Mutations in an antibody Fv directed at SepF

The target is the cell division protein SepF from Actinomycetes.

Target sequence: MVKTLHPQSYQDVYYVGDYFRQGNAVVMDLTAMSNAEAIQLVDFAAGLVVGKGGDMDRIAPKVFLLRPPGVEAAAADR

Starting Fv: VH: EVTLKESGPALVKPTQTLTLTCTFSGFSLSYIENAVGWIRQPPGKALEWLANIYSKDDKYYNPSLKNRLTISKDTSKNQVVLTMTNMDPVDTATYYCARLALFTIDVWGQGTMVTVSS VL: DIQMTQSPSSLSASVGDRVTITCLASEDIKKDLAWYQQKPGKAPKLLIYAADELESGVPSRFSGSGSGTDYTLTISSLQPEDFATYYCQQLKTFLLTFGGGTKVEIK

Structure prediction before any mutation:
């Protein structure tokens, strides 16, 4: 249900999109990416979740949670 | 072009509450990659981070000042407001607002000098 | 929270010198570190992010290095316009902290 991914470059965007479209919540840990590529991946992810009616939370400075529709970010309540 | 501008009083008396407004353009806090923060610098001294507010309204404060700070935003007006209670002469500083572009403060306002004296 | 210790607090150097400024974090910050330049009476300006990534428009004589707790800003050949104060700052956590600053004076 929740998949944690550690993208190394923008090419890993396909895995992020694929897991999310399968209905998984995706944790994107961007600590291994350059900031330039990380910005591009965040822009992709934001568009993806908006297009699917999901949501996106920043749970650490370089870590993001993508939630499919109907999945709540319980950690964000803290 | 991204710009930020601080506005507020130049002079505040001890014990009063300071209210500063950051008005920005060239970006929006409706996007998750953007945040706005406040940093101050007493004359001749180091930079000190005060607070950040993120697009989802998450707020973070310098722990040593947490009791005195409140940050808020109005996304439709492109404004962020900082209040700091119980001002003291040691709080005399230049106050900057700045954009965090995802991972880094990349654009700073020009700063506004706030003097706290009787 | 994470303490940032910057050294030296000041230095004087000649044009053309290699200048090195260090920043020590109280814990591993995993290269989530930025360097800023501030000239007198001006707002700070971003030089380097992610410890070693040069911001667009910044001269190549500036470079950053380091990992874990130890980070370094290097100016390979100091120029007259590099007279400024330099700050490191961590973004490993949501509670940001700056180093104490290093004032660079040109002889």
């Amino acid at each position: 249900m929740v998949k944690t991914l550690h993208p190394q470059s923008y090419q890993d965007v396909y895995y992020v999109g694929d897991y999310f479209r399968q209905g998984n919540a995706v944790v994107m840990d961007l600590t291994a990416m350059s900031n330039a590529e990380a910005i591009q991946l965040v822009d992709f992810a934001a568009g993806l979740v908006v297009g699917k009616g999901g949501d996106m939370d920043r749970i650490a400075p370089k870590v993001f949670l993508l939630r499919p529709p109907g999945v709540e970010a319980a950690a964000a309540d803290r | 072009e991204v710009t930020l501008k601080e506005s507020g009083p130049a002079l505040v008396k001890p014990t009063q509450t300071l209210t500063l407004t950051c008005t920005f353009s060239g970006f929006s806090l409706s996007y998750i990659e953007n945040a706005v923060g406040w940093i101050r610098q007493p004359p001749g001294k180091a930079l000190e981070w005060l607070a950040n507010i993120y697009s989802k309204d998450d707020k973070y404060y310098n722990p040593s000042l947490k009791n005195r700070l409140t940050i808020s935003k109005d996304t439709s007006k492109n404004q962020v407001v900082l209040t700091m209670t119980n001002m003291d002469p040691v709080d005399t500083a230049t106050y900057y607002c700045a954009r965090l572009a995802l991972f880094t403060i990349d654009v700073w306002g020009q700063g506004t000098m706030v003097t706290v004296s009787s | 929270d994470i303490q940032m210790t910057q050294s030296p607090s000041s230095l004087s150097a000649s044009v053309g010198d290699r200048v090195t400024i260090t920043c020590l974090a109280s814990e591993d910050i995993k290269k989530d570190l930025a360097w800023y330049q501030q000239k007198p009476g001006k707002a700070p300006k971003l030089l380097i992010y992610a410890a070693d990534e040069l911001e667009s428009g910044v001269p190549s004589r500036f470079s950053g290095s380091g990992s874990g707790t130890d980070y370094t800003l290097t100016i390979s050949s100091l120029q007259p316009e590099d007279f400024a104060t330099y700050y490191c700052q961590q973004l490993k956590t949501f509670l940001l902290t700056f180093g104490g600053g290093t004032k660079v004076e040109i002889k």

All structures and binding effects described here are computed rather than measured, and may be mistaken.

The first mutant is H:Phe103Asp in CDR-H3 (H: and L: mark the heavy and light chains, target residues carry no prefix, and each chain is numbered sequentially). The phenylalanine rests against Asn35, Ala38, Pro61 and Lys62. The calculation strongly favors the mutant, which becomes the current lead. The aspartate still touches Pro61, forms a salt bridge with Arg58 and accepts a hydrogen bond from the Lys62 backbone, while H:Thr104 gains a hydrogen bond to Asn35. These polar pairings probably outweigh the lost aromatic packing.

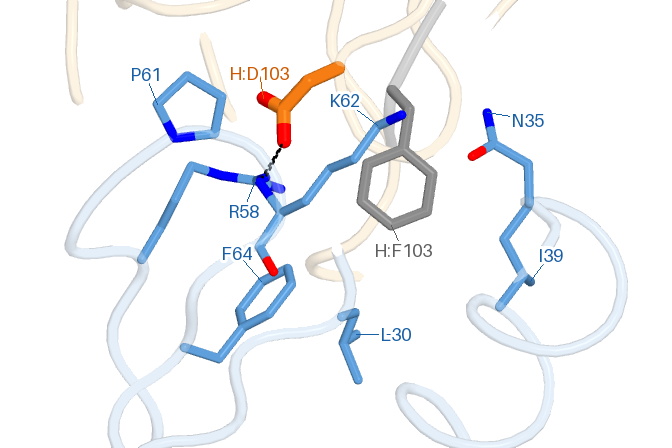
H:Phe103Asp among Asn35, Arg58, Pro61 and Lys62, with the old side chain gray, the new one orange and target residues blue. Only one of the repeated predictions is pictured each time, with dashes for its possible hydrogen bonds; only those that persist from model to model count as bonds in the text.

L:Leu95Arg replaces a CDR-L3 leucine that has no lasting contact with SepF. The modelled interface is essentially unchanged, and the lead stands. Arginine finds no partner either, which may explain the indifference.

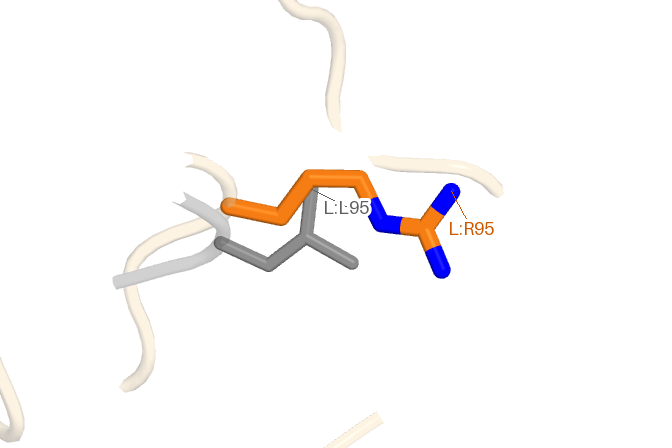
L:Leu95Arg, with no target residue near enough to draw.

H:Glu33Asp shortens a CDR-H1 glutamate that lies against Ile39, near the like charge of Asp43 on the target's helix. It is expected to reduce affinity and is dropped. Aspartate loses the Ile39 contact but stays near Asp43, apparently keeping the repulsion without the compensating packing.

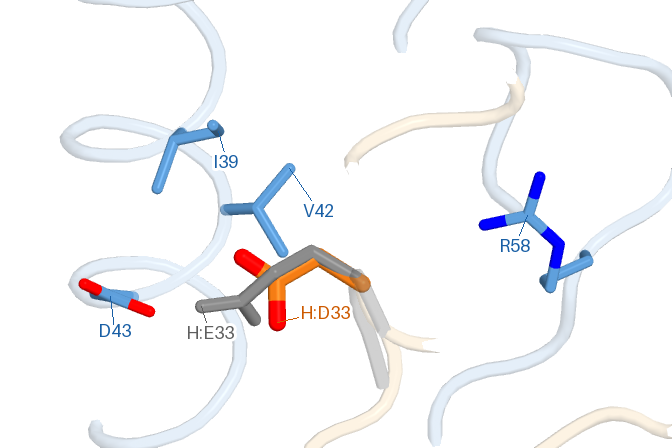
H:Glu33Asp beside Ile39, Val42 and Asp43.

In CDR-H2, H:Tyr54Arg replaces a ring that leans on Arg58 in a target strand. By the model, this mutant is far less likely to bind. The new arginine touches Arg58 and hydrogen-bonds to its backbone, but bringing two positive charges together probably costs more than that bond returns.

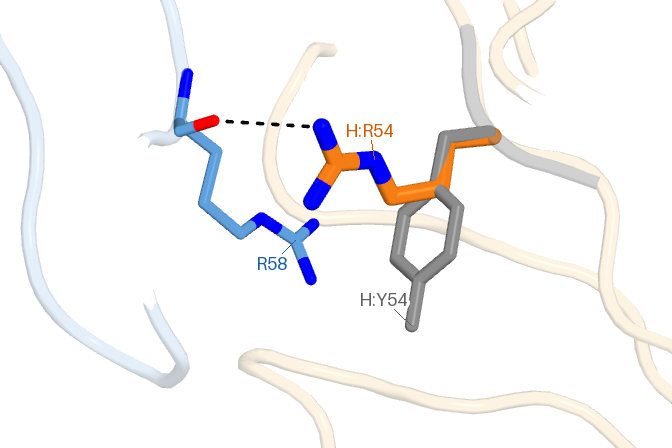
H:Tyr54Arg next to Arg58.

H:Glu33Asn neutralizes the glutamate that touches Ile39 near Asp43. It is predicted to be harmless but no help, and is not retained. Asparagine settles against Val42, and H:Tyr31 gains a hydrogen bond to Asp43. These contacts and the relief of repulsion may offset the loss at Ile39.

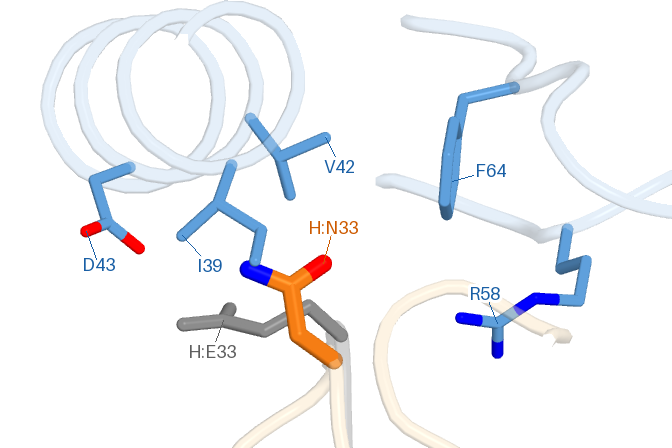
H:Glu33Asn with Ile39, Val42 and Asp43.

H:Asp103Leu exchanges the aspartate that engages Arg58, Pro61 and the Lys62 backbone for a nonpolar residue of similar shape. The modelled interface deteriorates sharply. Leucine lies against Asn35 and Lys62 but makes neither polar bond, and H:Thr104 releases Asn35. Although L:Asp32 regains its original salt bridge with Lys62, the carboxylate at H:103 seems to matter much more.

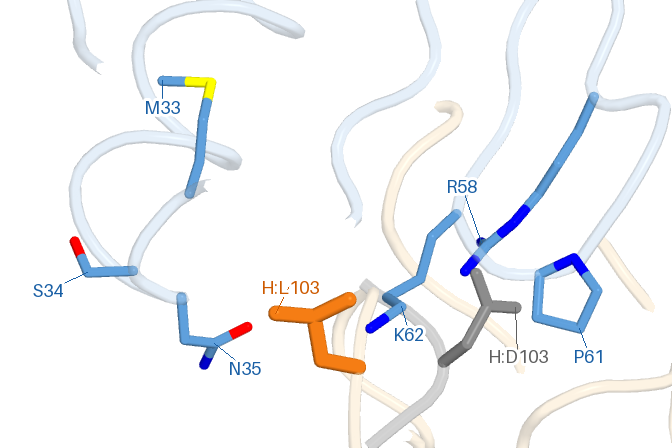
H:Asp103Leu among Asn35, Arg58, Pro61 and Lys62.

H:Lys56Met alters a CDR-H2 lysine that forms salt bridges with Asp55 and Asp57 and a hydrogen bond to the backbone of the target's Met56. The calculation disfavors it. Methionine holds no stable contact, suggesting that this acidic strand calls for the charged amine and not merely a long side chain.

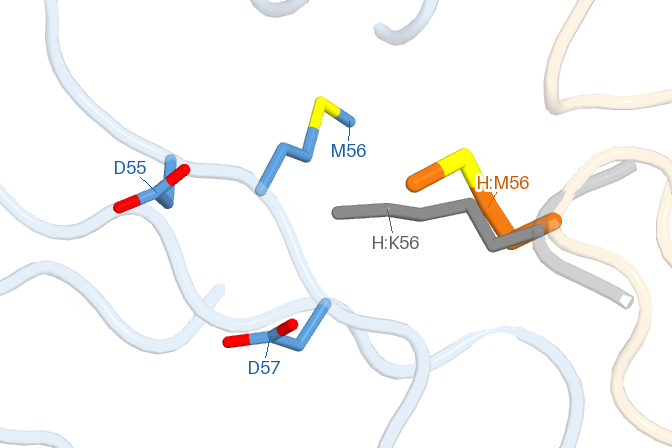
H:Lys56Met opposite Asp55, Met56 and Asp57.

H:Tyr54Phe removes the hydroxyl from the ring resting on Arg58. By the model, binding is about as likely as before, so tyrosine stays. Phenylalanine meets Arg58 as well, implying that the hydroxyl contributes little.

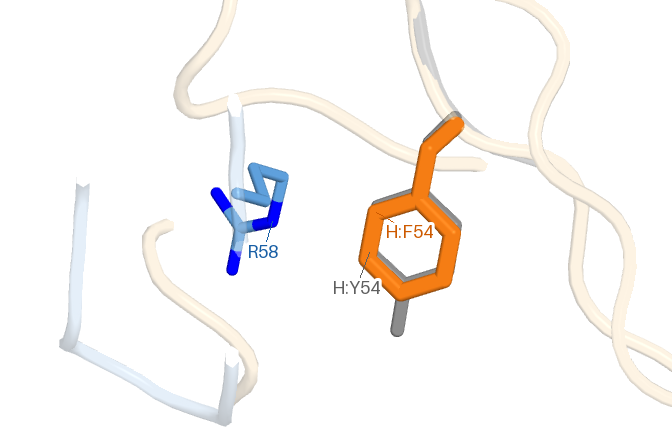
H:Tyr54Phe beside Arg58.

L:Lys92Phe changes a CDR-L3 lysine that only grazes Pro61. The calculation has no preference, and the lead is kept. The ring makes equally glancing contact, so the position is probably too peripheral to matter much.

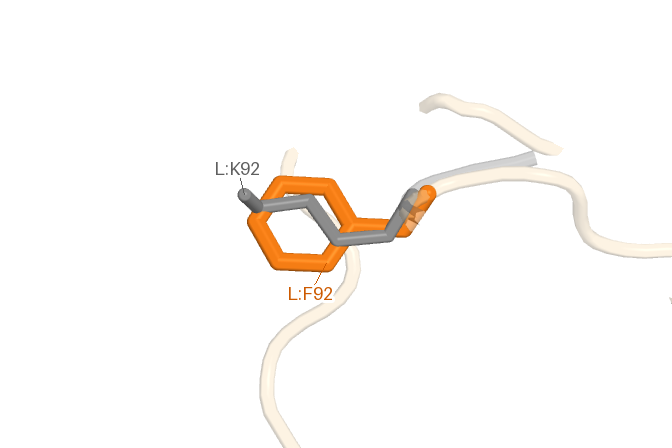
L:Lys92Phe, with no target residue within drawing range.

L:Tyr49Ser trims a framework tyrosine that sits against Asn35 and hydrogen-bonds to its backbone. Affinity is expected to stay about level, and the mutation is not adopted. Serine makes no persistent contact, and H:Leu102 also parts from Asn35. The contacts do not explain why these losses cost so little.

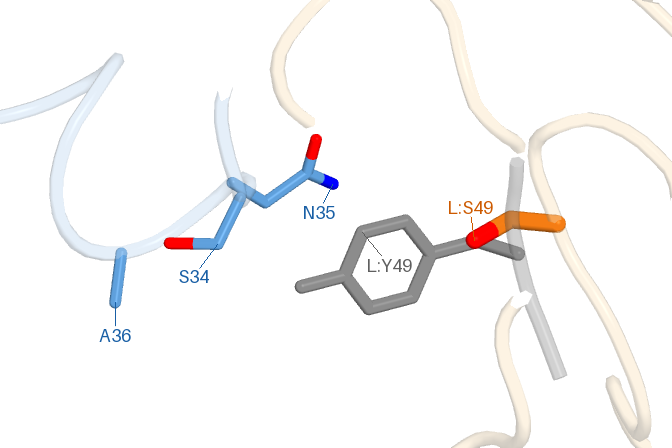
L:Tyr49Ser near Ser34, Asn35 and Ala36.

H:Lys56Leu puts a branched hydrocarbon in place of the lysine bonded to Asp55, Asp57 and the Met56 backbone. This is predicted to be harmful. Leucine merely brushes the target's Met56, and, as with methionine, the missing charge and hydrogen bond are the likely cause.

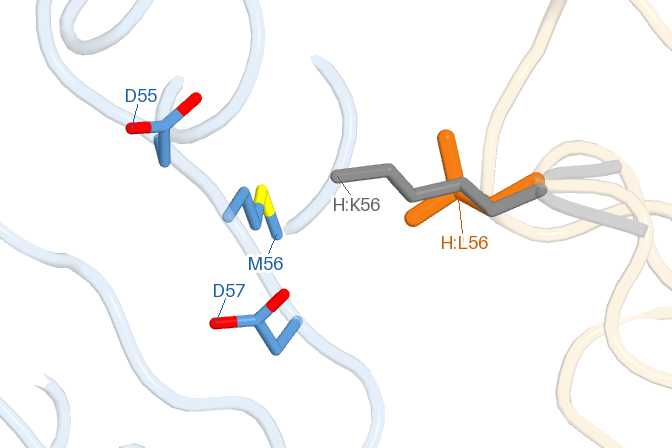
H:Lys56Leu with Asp55, Met56 and Asp57.

L:Phe94Ile replaces a CDR-L3 ring that lies along Arg58, Ile59, Ala60 and Pro61. The mutant is less likely to bind, by the model. Isoleucine only skims Arg58 and Pro61, and H:Ile32 loses its backbone hydrogen bond to Arg58. The smaller side chain appears unable to cover this stretch.

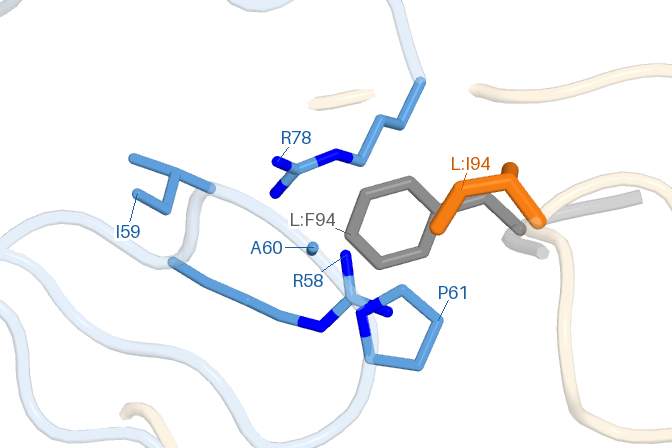
L:Phe94Ile alongside Arg58, Ile59, Ala60 and Pro61.

H:Tyr54Trp enlarges the ring that contacts Arg58. The modelled interface deteriorates. Tryptophan still meets Arg58, but H:Asp103 gives up its contacts with Arg58, Pro61 and Lys62 and bonds to Asn35 instead. The added bulk may disturb the arrangement around the arginine.

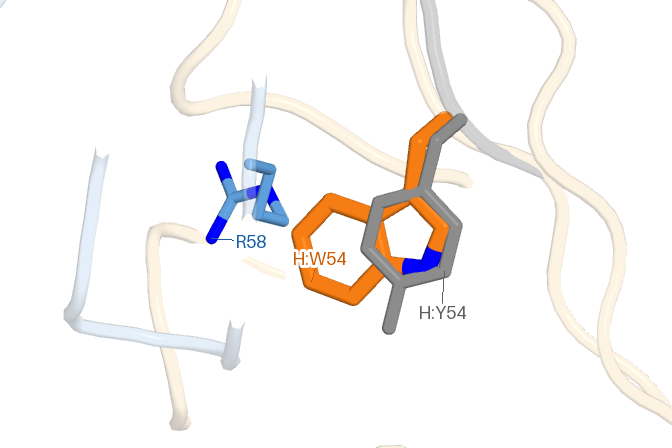
H:Tyr54Trp next to Arg58.

H:Tyr54Asp substitutes a short acid for the same ring on Arg58. It is expected to enhance affinity, and joins H:Asp103 in the current lead. The aspartate keeps contact with Arg58 and gives it another salt bridge. Charge complementarity evidently outweighs the loss of the H:Ile32 backbone bond to Arg58 and of the bridge between H:Lys56 and Asp57.

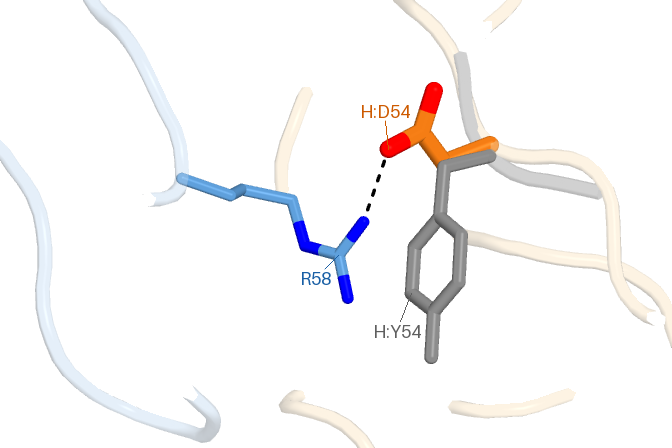
H:Tyr54Asp beside Arg58.

H:Asp54Glu lengthens the acid now paired with Arg58 by one methylene. It is disfavored by the calculation, so aspartate remains. Glutamate preserves the packing and the salt bridge, and H:Lys56 recovers Asp57, so the contacts offer no explanation. The cost of ordering a more flexible side chain is one possibility.

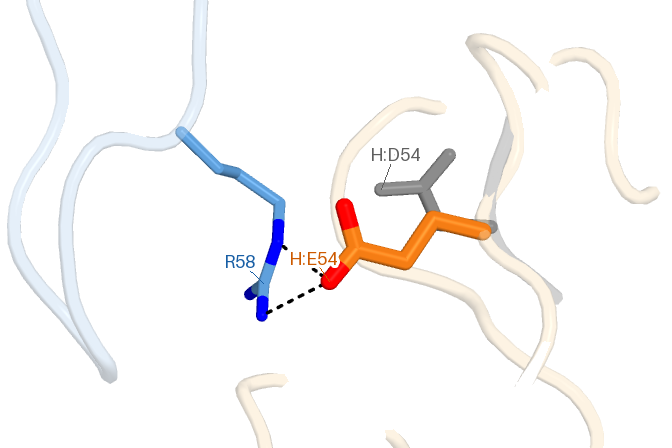
H:Asp54Glu with Arg58.

L:Asp32Leu changes a CDR-L1 aspartate that paired with Lys62 in the starting design but only brushes Thr31 in the current lead. The modelled interface improves, and the mutation is carried forward with the two heavy-chain aspartates. Leucine fits against Thr31 in a target loop, and H:Lys56 again bridges to Asp57. A nonpolar side chain probably serves better here than an acid left without a target partner.

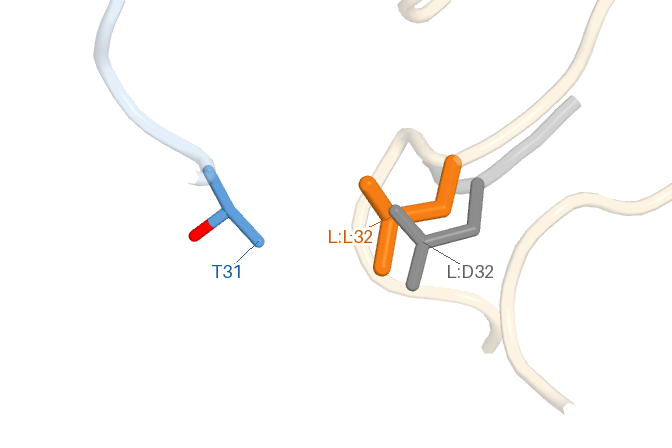
L:Asp32Leu next to Thr31.

H:Asp103Phe restores the original ring in place of the aspartate contacting Arg58, Pro61 and the Lys62 backbone. A large reduction in affinity is expected. Phenylalanine lies against Arg58 and Pro61 without the polar bonds, and H:Asp54 loses Arg58 as well. This suggests that H:Asp103 helps position the arginine for both acids.

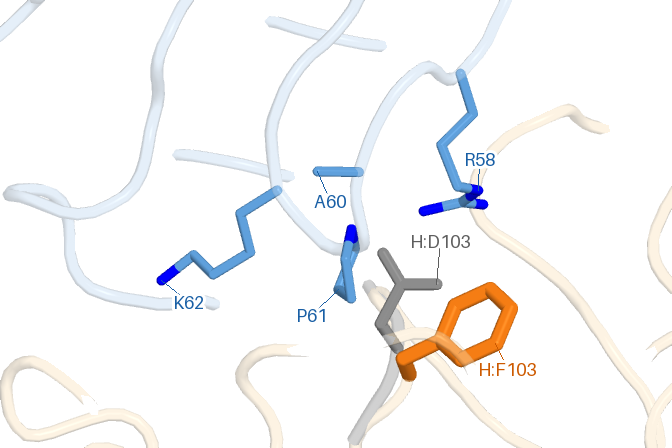
H:Asp103Phe among Arg58, Ala60, Pro61 and Lys62.

H:Thr104Asp replaces the CDR-H3 threonine that hydrogen-bonds to Asn35. It is predicted to be very harmful and is discarded. The new aspartate scarcely reaches Asn35, which bonds to H:Asp103 instead, and the salt bridges from H:Asp54 to Arg58 and from H:Lys56 to Asp57 disappear. Repulsion between adjacent acids may shift the loop and unsettle its neighbors.

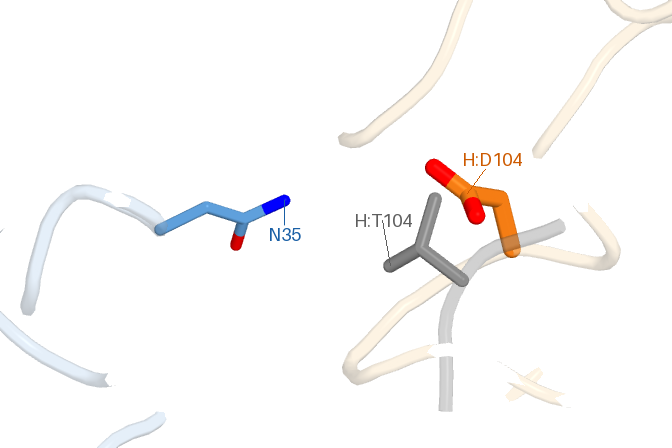
H:Thr104Asp beside Asn35.

The best design overall is H:Tyr54Asp + H:Phe103Asp + L:Asp32Leu. By the model, it is far more likely to bind than the starting Fv, and its interface is predicted with confidence.

Final Fv: VH: EVTLKESGPALVKPTQTLTLTCTFSGFSLSYIENAVGWIRQPPGKALEWLANIDSKDDKYYNPSLKNRLTISKDTSKNQVVLTMTNMDPVDTATYYCARLALDTIDVWGQGTMVTVSS VL: DIQMTQSPSSLSASVGDRVTITCLASEDIKKLLAWYQQKPGKAPKLLIYAADELESGVPSRFSGSGSGTDYTLTISSLQPEDFATYYCQQLKTFLLTFGGGTKVEIK

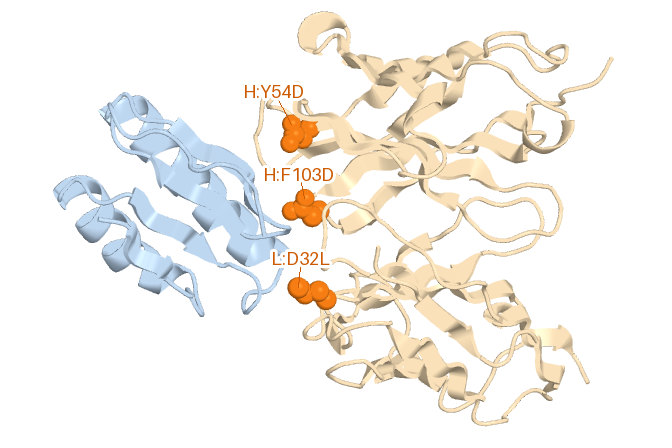
The final complex, with SepF pale blue, the Fv pale orange and the side chains that differ from the start as orange spheres.

The predictions favor a binder that complements the charges on the SepF strand from Asp55 to Arg58. Aspartate at H:103 brings the largest gain, engaging Arg58 and the Lys62 backbone, while aspartate at H:54 shares the arginine and lysine at H:56 pairs with Asp55 and Asp57. Around this core they favor threonine at H:104 for Asn35, an aromatic ring at L:94 along Arg58 to Pro61, and leucine at L:32 against Thr31. H:Ile32 and H:Leu102 add nonpolar packing around Phe64, though neither is tested by mutation.

The calculation argues against hydrophobic replacements at H:103 or H:56, a positive charge, bulkier ring or longer acid at H:54, a smaller aliphatic residue at L:94, and aspartate at H:33 or H:104. Added negative charge is predicted to help only where it meets Arg58.